Side-chain substitutions in a minibinder against a YCII-related protein

A surface that mixes exposed hydrocarbon with charged groups poses a double problem: a binder must cover the nonpolar patches without stranding a charge away from water or a partner. The site considered here, on a YCII-related domain-containing protein from a Myxococcales bacterium, is such a surface, built from methionine-rich helices, strands and polar loops. All structures and binding changes described below come from computational prediction, and none from experiment.

Target sequence: MADFMFLYRASAEANQRAMGTPEAARASMQAFMTWIQELERKGHVKDYGQPLDRAGKVVRGPGVATDGPFTELKDLVLGFTLIQAESLEEAARLAEGCPMLQGEASVEVRPIAQANY

Starting minibinder, 73 residues: MKLKDLKKEKKEFKKEFRKKASSKKDEELLELAEEIFEEFLEKIKNSKSKKSQKFYESMFLWFMKMLKLAMEV

The two are predicted to dock like this:
């Protein structure tokens, strides 16, 4: 088993369509919970992760910070989940089930760098 | 996380949510947040294992934060 980060990415507009009405929000939440629960049942979840606030800062040096990368509205990191799988290919197949993909989002799958054991 | 801590988080979250609410749609999302919170509290209360409890606690925090973010647009 190796570790992989799922990074959920979408535009602010796509997120608003998914979460901006009660009906959409409940449907999106139920679908996401069902998918995560299936991953957990199969033993793939190491950390459920957290959604990320839209607010942020980009720090480039001492005393050099800006109010985040707000110029990239098409591709915000909205949250993360930590997954274990046998390979990057398996992790990507697991990510294909993510319901956010139907709402113009993506799941970026990144292997966690391993220290030799 | 204890149920008491989750109730405290709900209370603080609703307080901030109402400060940001500016439309009828935002108020409808607040009502949804209250419904979802009660559903998750019931599931956590009735969980038979620590694993199931952790799952519902994590999903509760996910959903409350996502609803708050939906109001910021």

The binder engages the site through its second helix, which includes positions 25 to 40, and its third, which includes positions 51 to 72. Target residues are always identified as such, and all others belong to the binder. Each step is compared with the reference, the best design up to that point. Because substitutions arrive in groups, their individual contributions can only be inferred.

The first step, K25->Q + F55->E, is predicted to destabilize the complex severely. No reliable binding arrangement emerges, so the new contacts are unknown. K25 only grazes the target, whereas F55 lies against the target's M33, I36, Q37 and Y48, a largely nonpolar patch that probably suits a carboxylate poorly. The starting design remains the reference.

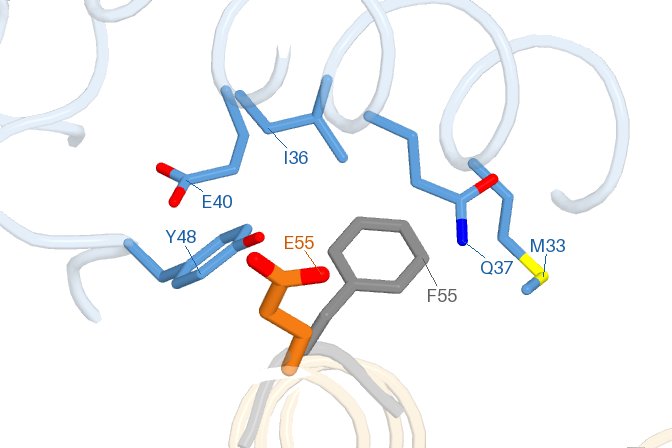
F55->E beside target M33, I36, Q37, E40 and Y48, with the old side chain in gray, the new one in orange and target residues in blue. Each close-up shows one of several predicted models, with close polar atoms joined by dashes; the discussion ignores those that don't recur across predictions.

With I36->M + A70->V, predicted affinity rises. The longer, flexible M36 keeps the contact with target M29 and also reaches target R26. Near the end of the third helix, V70 adds target G20 to alanine's contact with target M19. Fuller packing at either place may outweigh the lost salt bridge between K51 and target E40. This design becomes the reference.

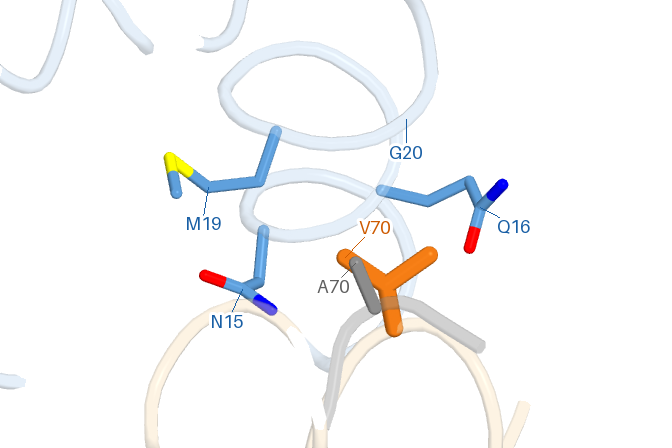
A70->V with target N15, Q16, M19 and G20.

K51->M + L67->S underperforms in silico and is discarded. M51 still rests against target E40 but offers its carboxylate no countercharge. S67 barely reaches target M19, which leucine covers, so the pair plausibly weakens both electrostatic and nonpolar complementarity.

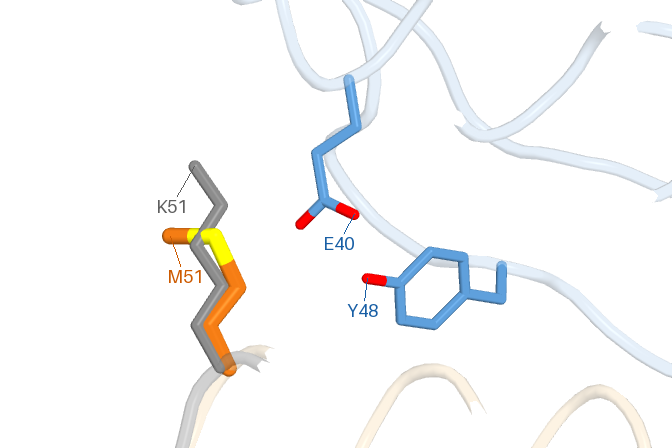
K51->M near target E40 and Y48.

L32->M + V70->I leaves predicted affinity essentially unchanged, and the reference stands. M32 retains target P22 but loses target R26. I70 stays on target M19 while trading target G20 for N15 and Q16. Either both positions tolerate these hydrophobic exchanges or their effects cancel.

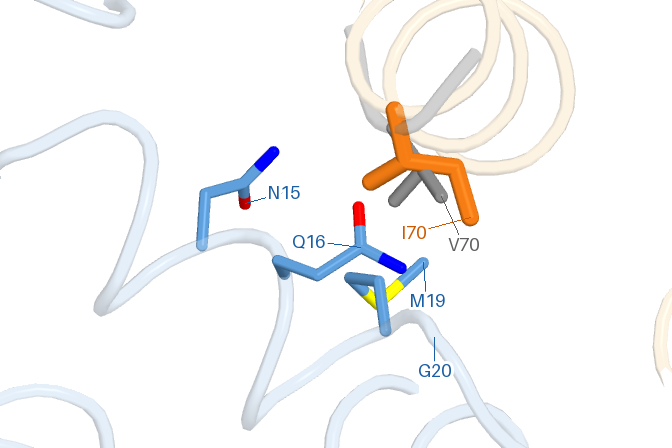
V70->I among target N15, Q16, M19 and G20.

A large predicted loss follows E39->K + K54->Y + L61->A, which is not retained. Position 54 touches target Y48 before and after, and position 61 remains marginal. The clearest change is at 39, where a salt bridge to target R26 gives way to two neighbouring positive charges. Their repulsion may also explain why M36 loses its hold on target R26 and M29.

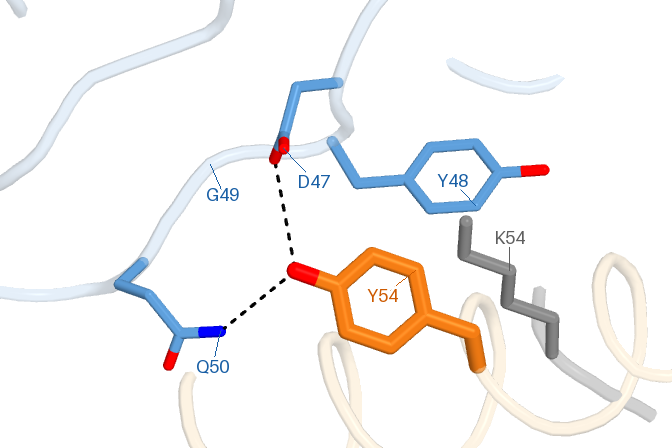
K54->Y alongside target D47, Y48, G49 and Q50.

For E28->A + M36->L, predicted affinity falls, and the reference is kept. A28 sits more closely against target P22 than glutamate does, but the branched L36 touches only target M29. Like the original isoleucine, it misses target R26, which suggests that methionine's reach is useful here.

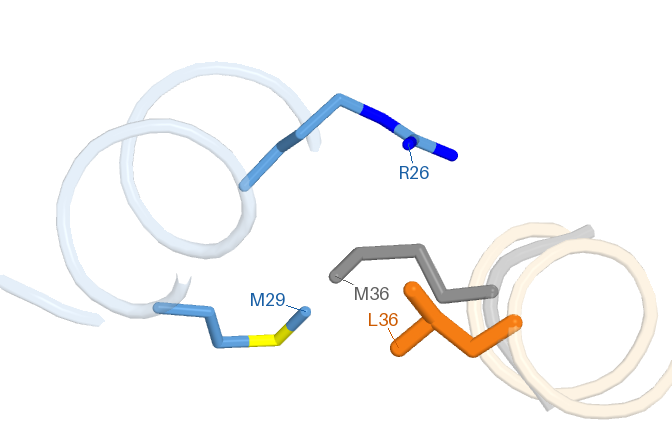
M36->L facing target R26 and M29.

K68->Q + L69->T performs about as well as the reference in silico and does not replace it. Q68 gives up the salt bridge to target D53. T69 exchanges leucine's contacts with target D53 and R54 for a hydrogen bond to target N15. The salt bridge thus appears dispensable, at least when this new polar contact is available.

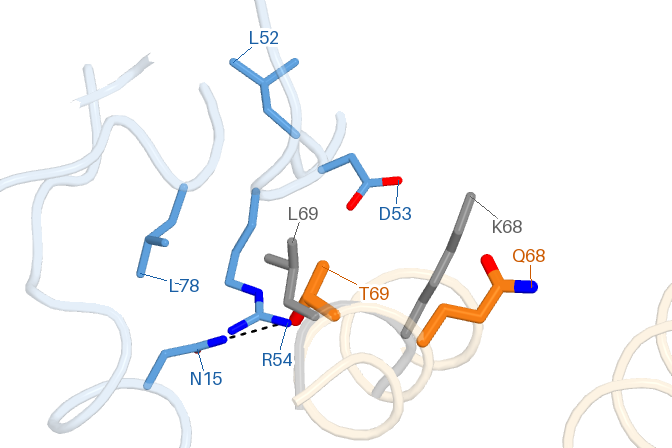
L69->T and K68->Q with target N15, L52, D53, R54 and L78.

The combination F40->A + K68->E is predicted to destabilize the complex strongly and is dropped. Alanine cannot reach target M29 and M33, whose flexible sulfur-bearing chains suit the aromatic face of F40. E68, unlike the earlier neutral glutamine, also sets a negative charge beside target D53. Lost packing and added repulsion could both contribute.

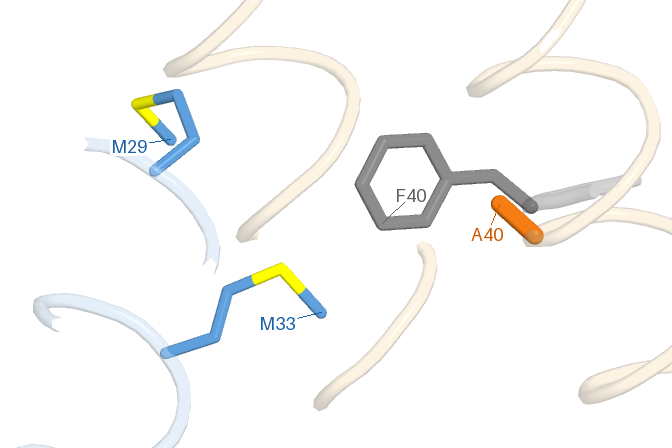
F40->A opposite target M29 and M33.

Y56->F + L67->F brings a predicted loss, so the reference holds. Position 56 is peripheral with either ring. F67 extends beyond target M19 to A25 and M29, but M36 and E39 both lose target R26, and M59 loses target M29. The bulkier side chain may make its new contacts by displacing its neighbours.

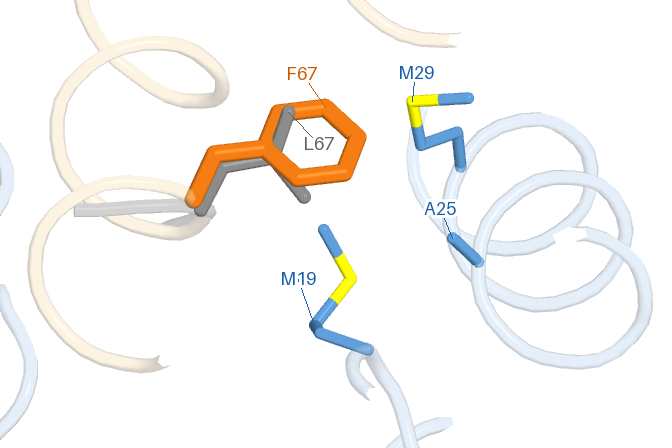
L67->F against target M19, A25 and M29.

L29->M + F63->Y + M66->I also underperforms in silico and is set aside. M29 of the binder adds target P22 to its contacts with target G20 and T21, and I66 preserves those with target M19 and P51. Y63, however, keeps target M29 while losing M19, and W62 loses its hydrogen bonds to the backbone of target Y48 and G49. A hydroxyl at 63 or a branch at 66 may disturb this nonpolar core.

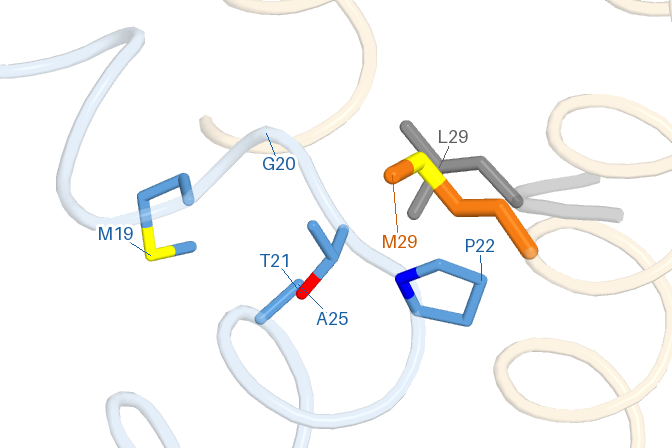
L29->M next to target M19, G20, T21, P22 and A25.

Predicted affinity falls steeply with W62->S + K68->D, which is rejected. The indole of W62 nests among target Y8, F32, G49, Q50, P51 and G79 and hydrogen-bonds to the target backbone. Serine only brushes target M29 and P51, D68 has no lasting partner, and the binder settles in a different position. Emptying the tryptophan's pocket is the likeliest cause, although the charge reversal may add to it.

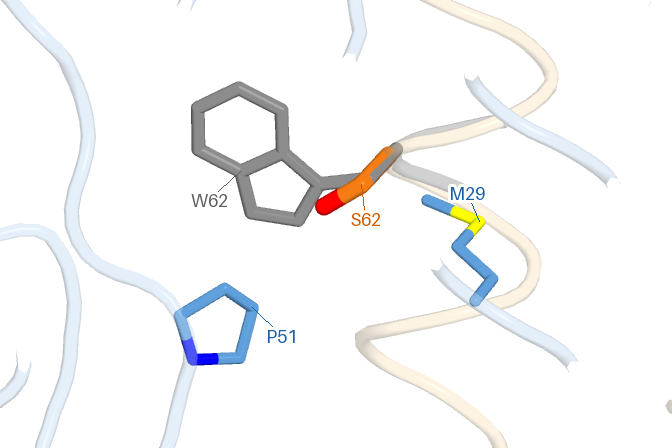
W62->S near target M29 and P51, with the old binder superimposed on the new pose.

E28->M + W62->H + M66->G is predicted to destabilize the complex and is not carried forward. Position 28 goes from slight contact to none. The smaller ring of H62 touches target M29 and P51 without reproducing the indole's network, while G66, a poor helix former, abandons target M19 and P51. The binder again moves, consistent with an anchoring role for W62.

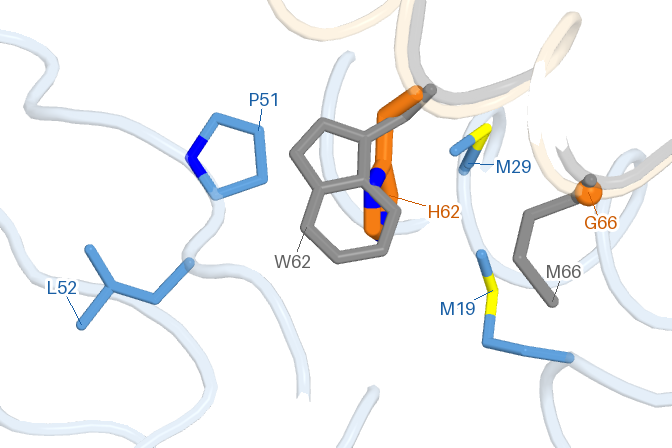
W62->H and M66->G with target M19, M29, P51 and L52, the old binder being superimposed on the new pose.

E35->Q + F55->M + E72->K underperforms by a wide margin in silico, leaving the reference in place. Q35 reduces a salt bridge with target R26 to a hydrogen bond, and M55 loses target M33. K72 removes a like-charge approach to target D53 but forfeits the backbone hydrogen bond to target R54. W62 also loses its hydrogen bonds, so the damage is probably distributed.

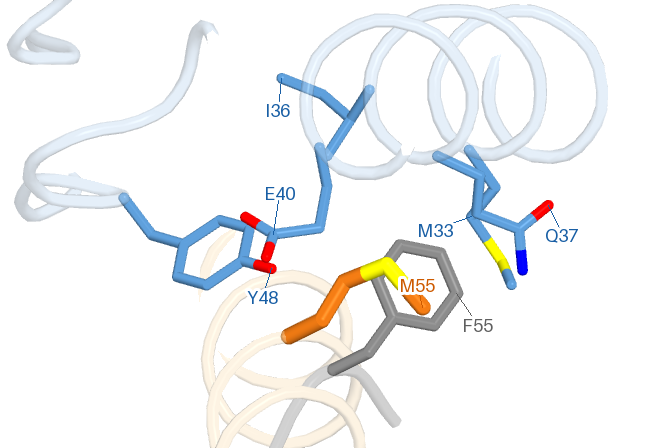
F55->M amid target M33, I36, Q37, E40 and Y48.

K51->R + L61->F yields a predicted gain and becomes the reference. Where lysine merely touches target E40, arginine forms a salt bridge with it and a hydrogen bond to its backbone, as the several donors of a guanidinium group allow. F61 makes no persistent target contact, so R51 is the more plausible source of the gain.

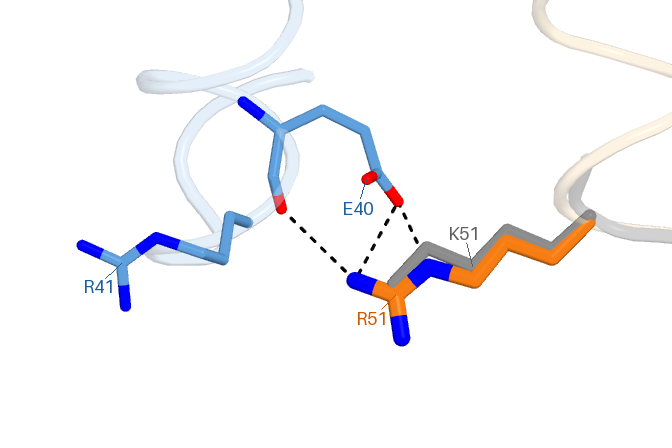
K51->R beside target E40 and R41.

R51->A + F55->S gives a large predicted loss and is discarded. The binder can no longer be placed with confidence. The substitutions remove both the charged partner of target E40 and the ring covering target M33, Q37 and Y48. Glutamate, methionine and serine at 55 all accompany large losses, which points to a need for that ring, although none is tested alone.

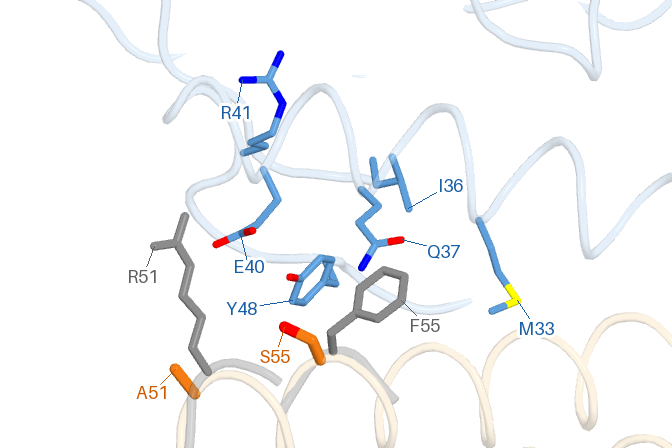
F55->S and R51->A with target M33, I36, Q37, E40, R41 and Y48, the variant being superimposed on the earlier design's pose.

K65->Q + E72->D outperforms the reference in silico and replaces it. Q65 gives up a hydrogen bond to target Q50 and lies along target P51 and L52. E72 has no stable contact by this stage, whereas the shorter D72 forms a salt bridge with target R54, a possible source of the improvement. R51 also moves its backbone hydrogen bond to target V45 and reaches target Y48, while F61 meets target P51.

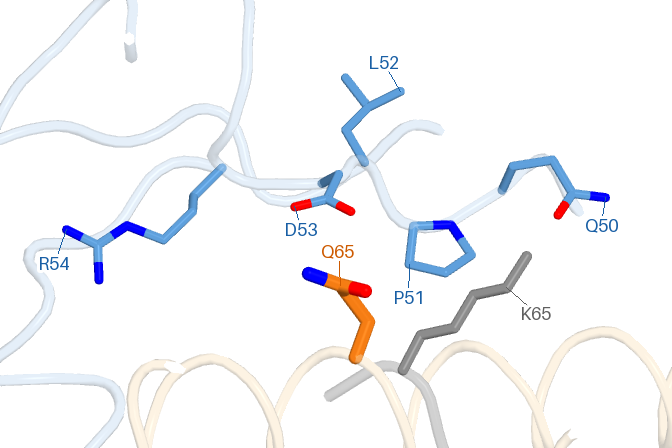
K65->Q along target Q50, P51, L52, D53 and R54.

L32->A + F63->L + D72->Y is predicted to stabilize the complex and is adopted. A32 keeps target P22 but releases R26, and L63 keeps target M29 but releases M19. Y72 replaces the salt bridge with a hydrogen bond to target R54 and lies against both that residue and target L73. The smaller side chains may let the helices seat more closely, since M36 gains target A25, F40 regains target M29 and W62 reaches target M100.

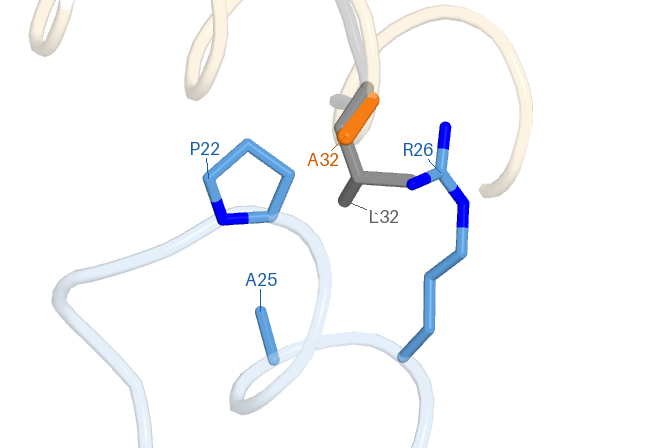
L32->A near target P22, A25 and R26.

This last reference is the best design overall and far outperforms the starting one in silico, with a confidently modelled interface. It carries L32->A + I36->M + K51->R + L61->F + F63->L + K65->Q + A70->V + E72->Y.

Final sequence: MKLKDLKKEKKEFKKEFRKKASSKKDEELLEAAEEMFEEFLEKIKNSKSKRSQKFYESMFFWLMQMLKLVMYV

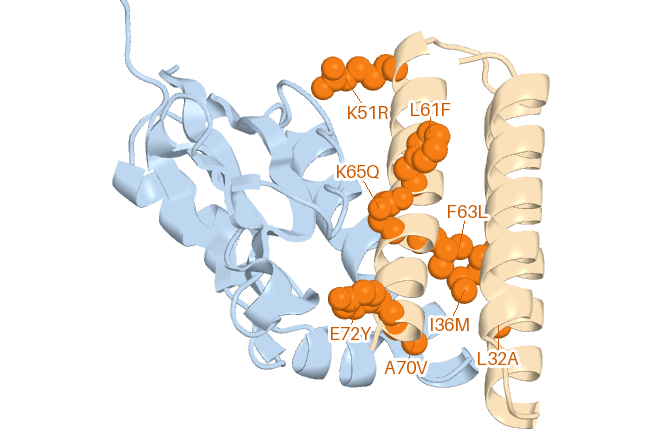
The final complex, with the target in pale blue, the binder in pale orange and side chains that differ from the start as orange spheres.

The predictions favor a nonpolar core built on three aromatic residues: W62 in the pocket around target Y8, F32 and P51, F55 over target M33 and Y48, and F40 against target M29 and M33. Around these they favor methionine at 36, 59 and 66, leucine at 63 and 67, and valine or isoleucine at 70 to cover the target's methionines, with room for alanine at 32. At the rim, the preferred partners are arginine at 51 for target E40, glutamate at 35 and probably 39 for target R26, and tyrosine or aspartate at 72 for target R54. With the caution that no substitution is tested alone, the predictions argue against shrinking the three aromatic anchors, putting serine or phenylalanine at 67, and placing like charges beside target R26 or D53.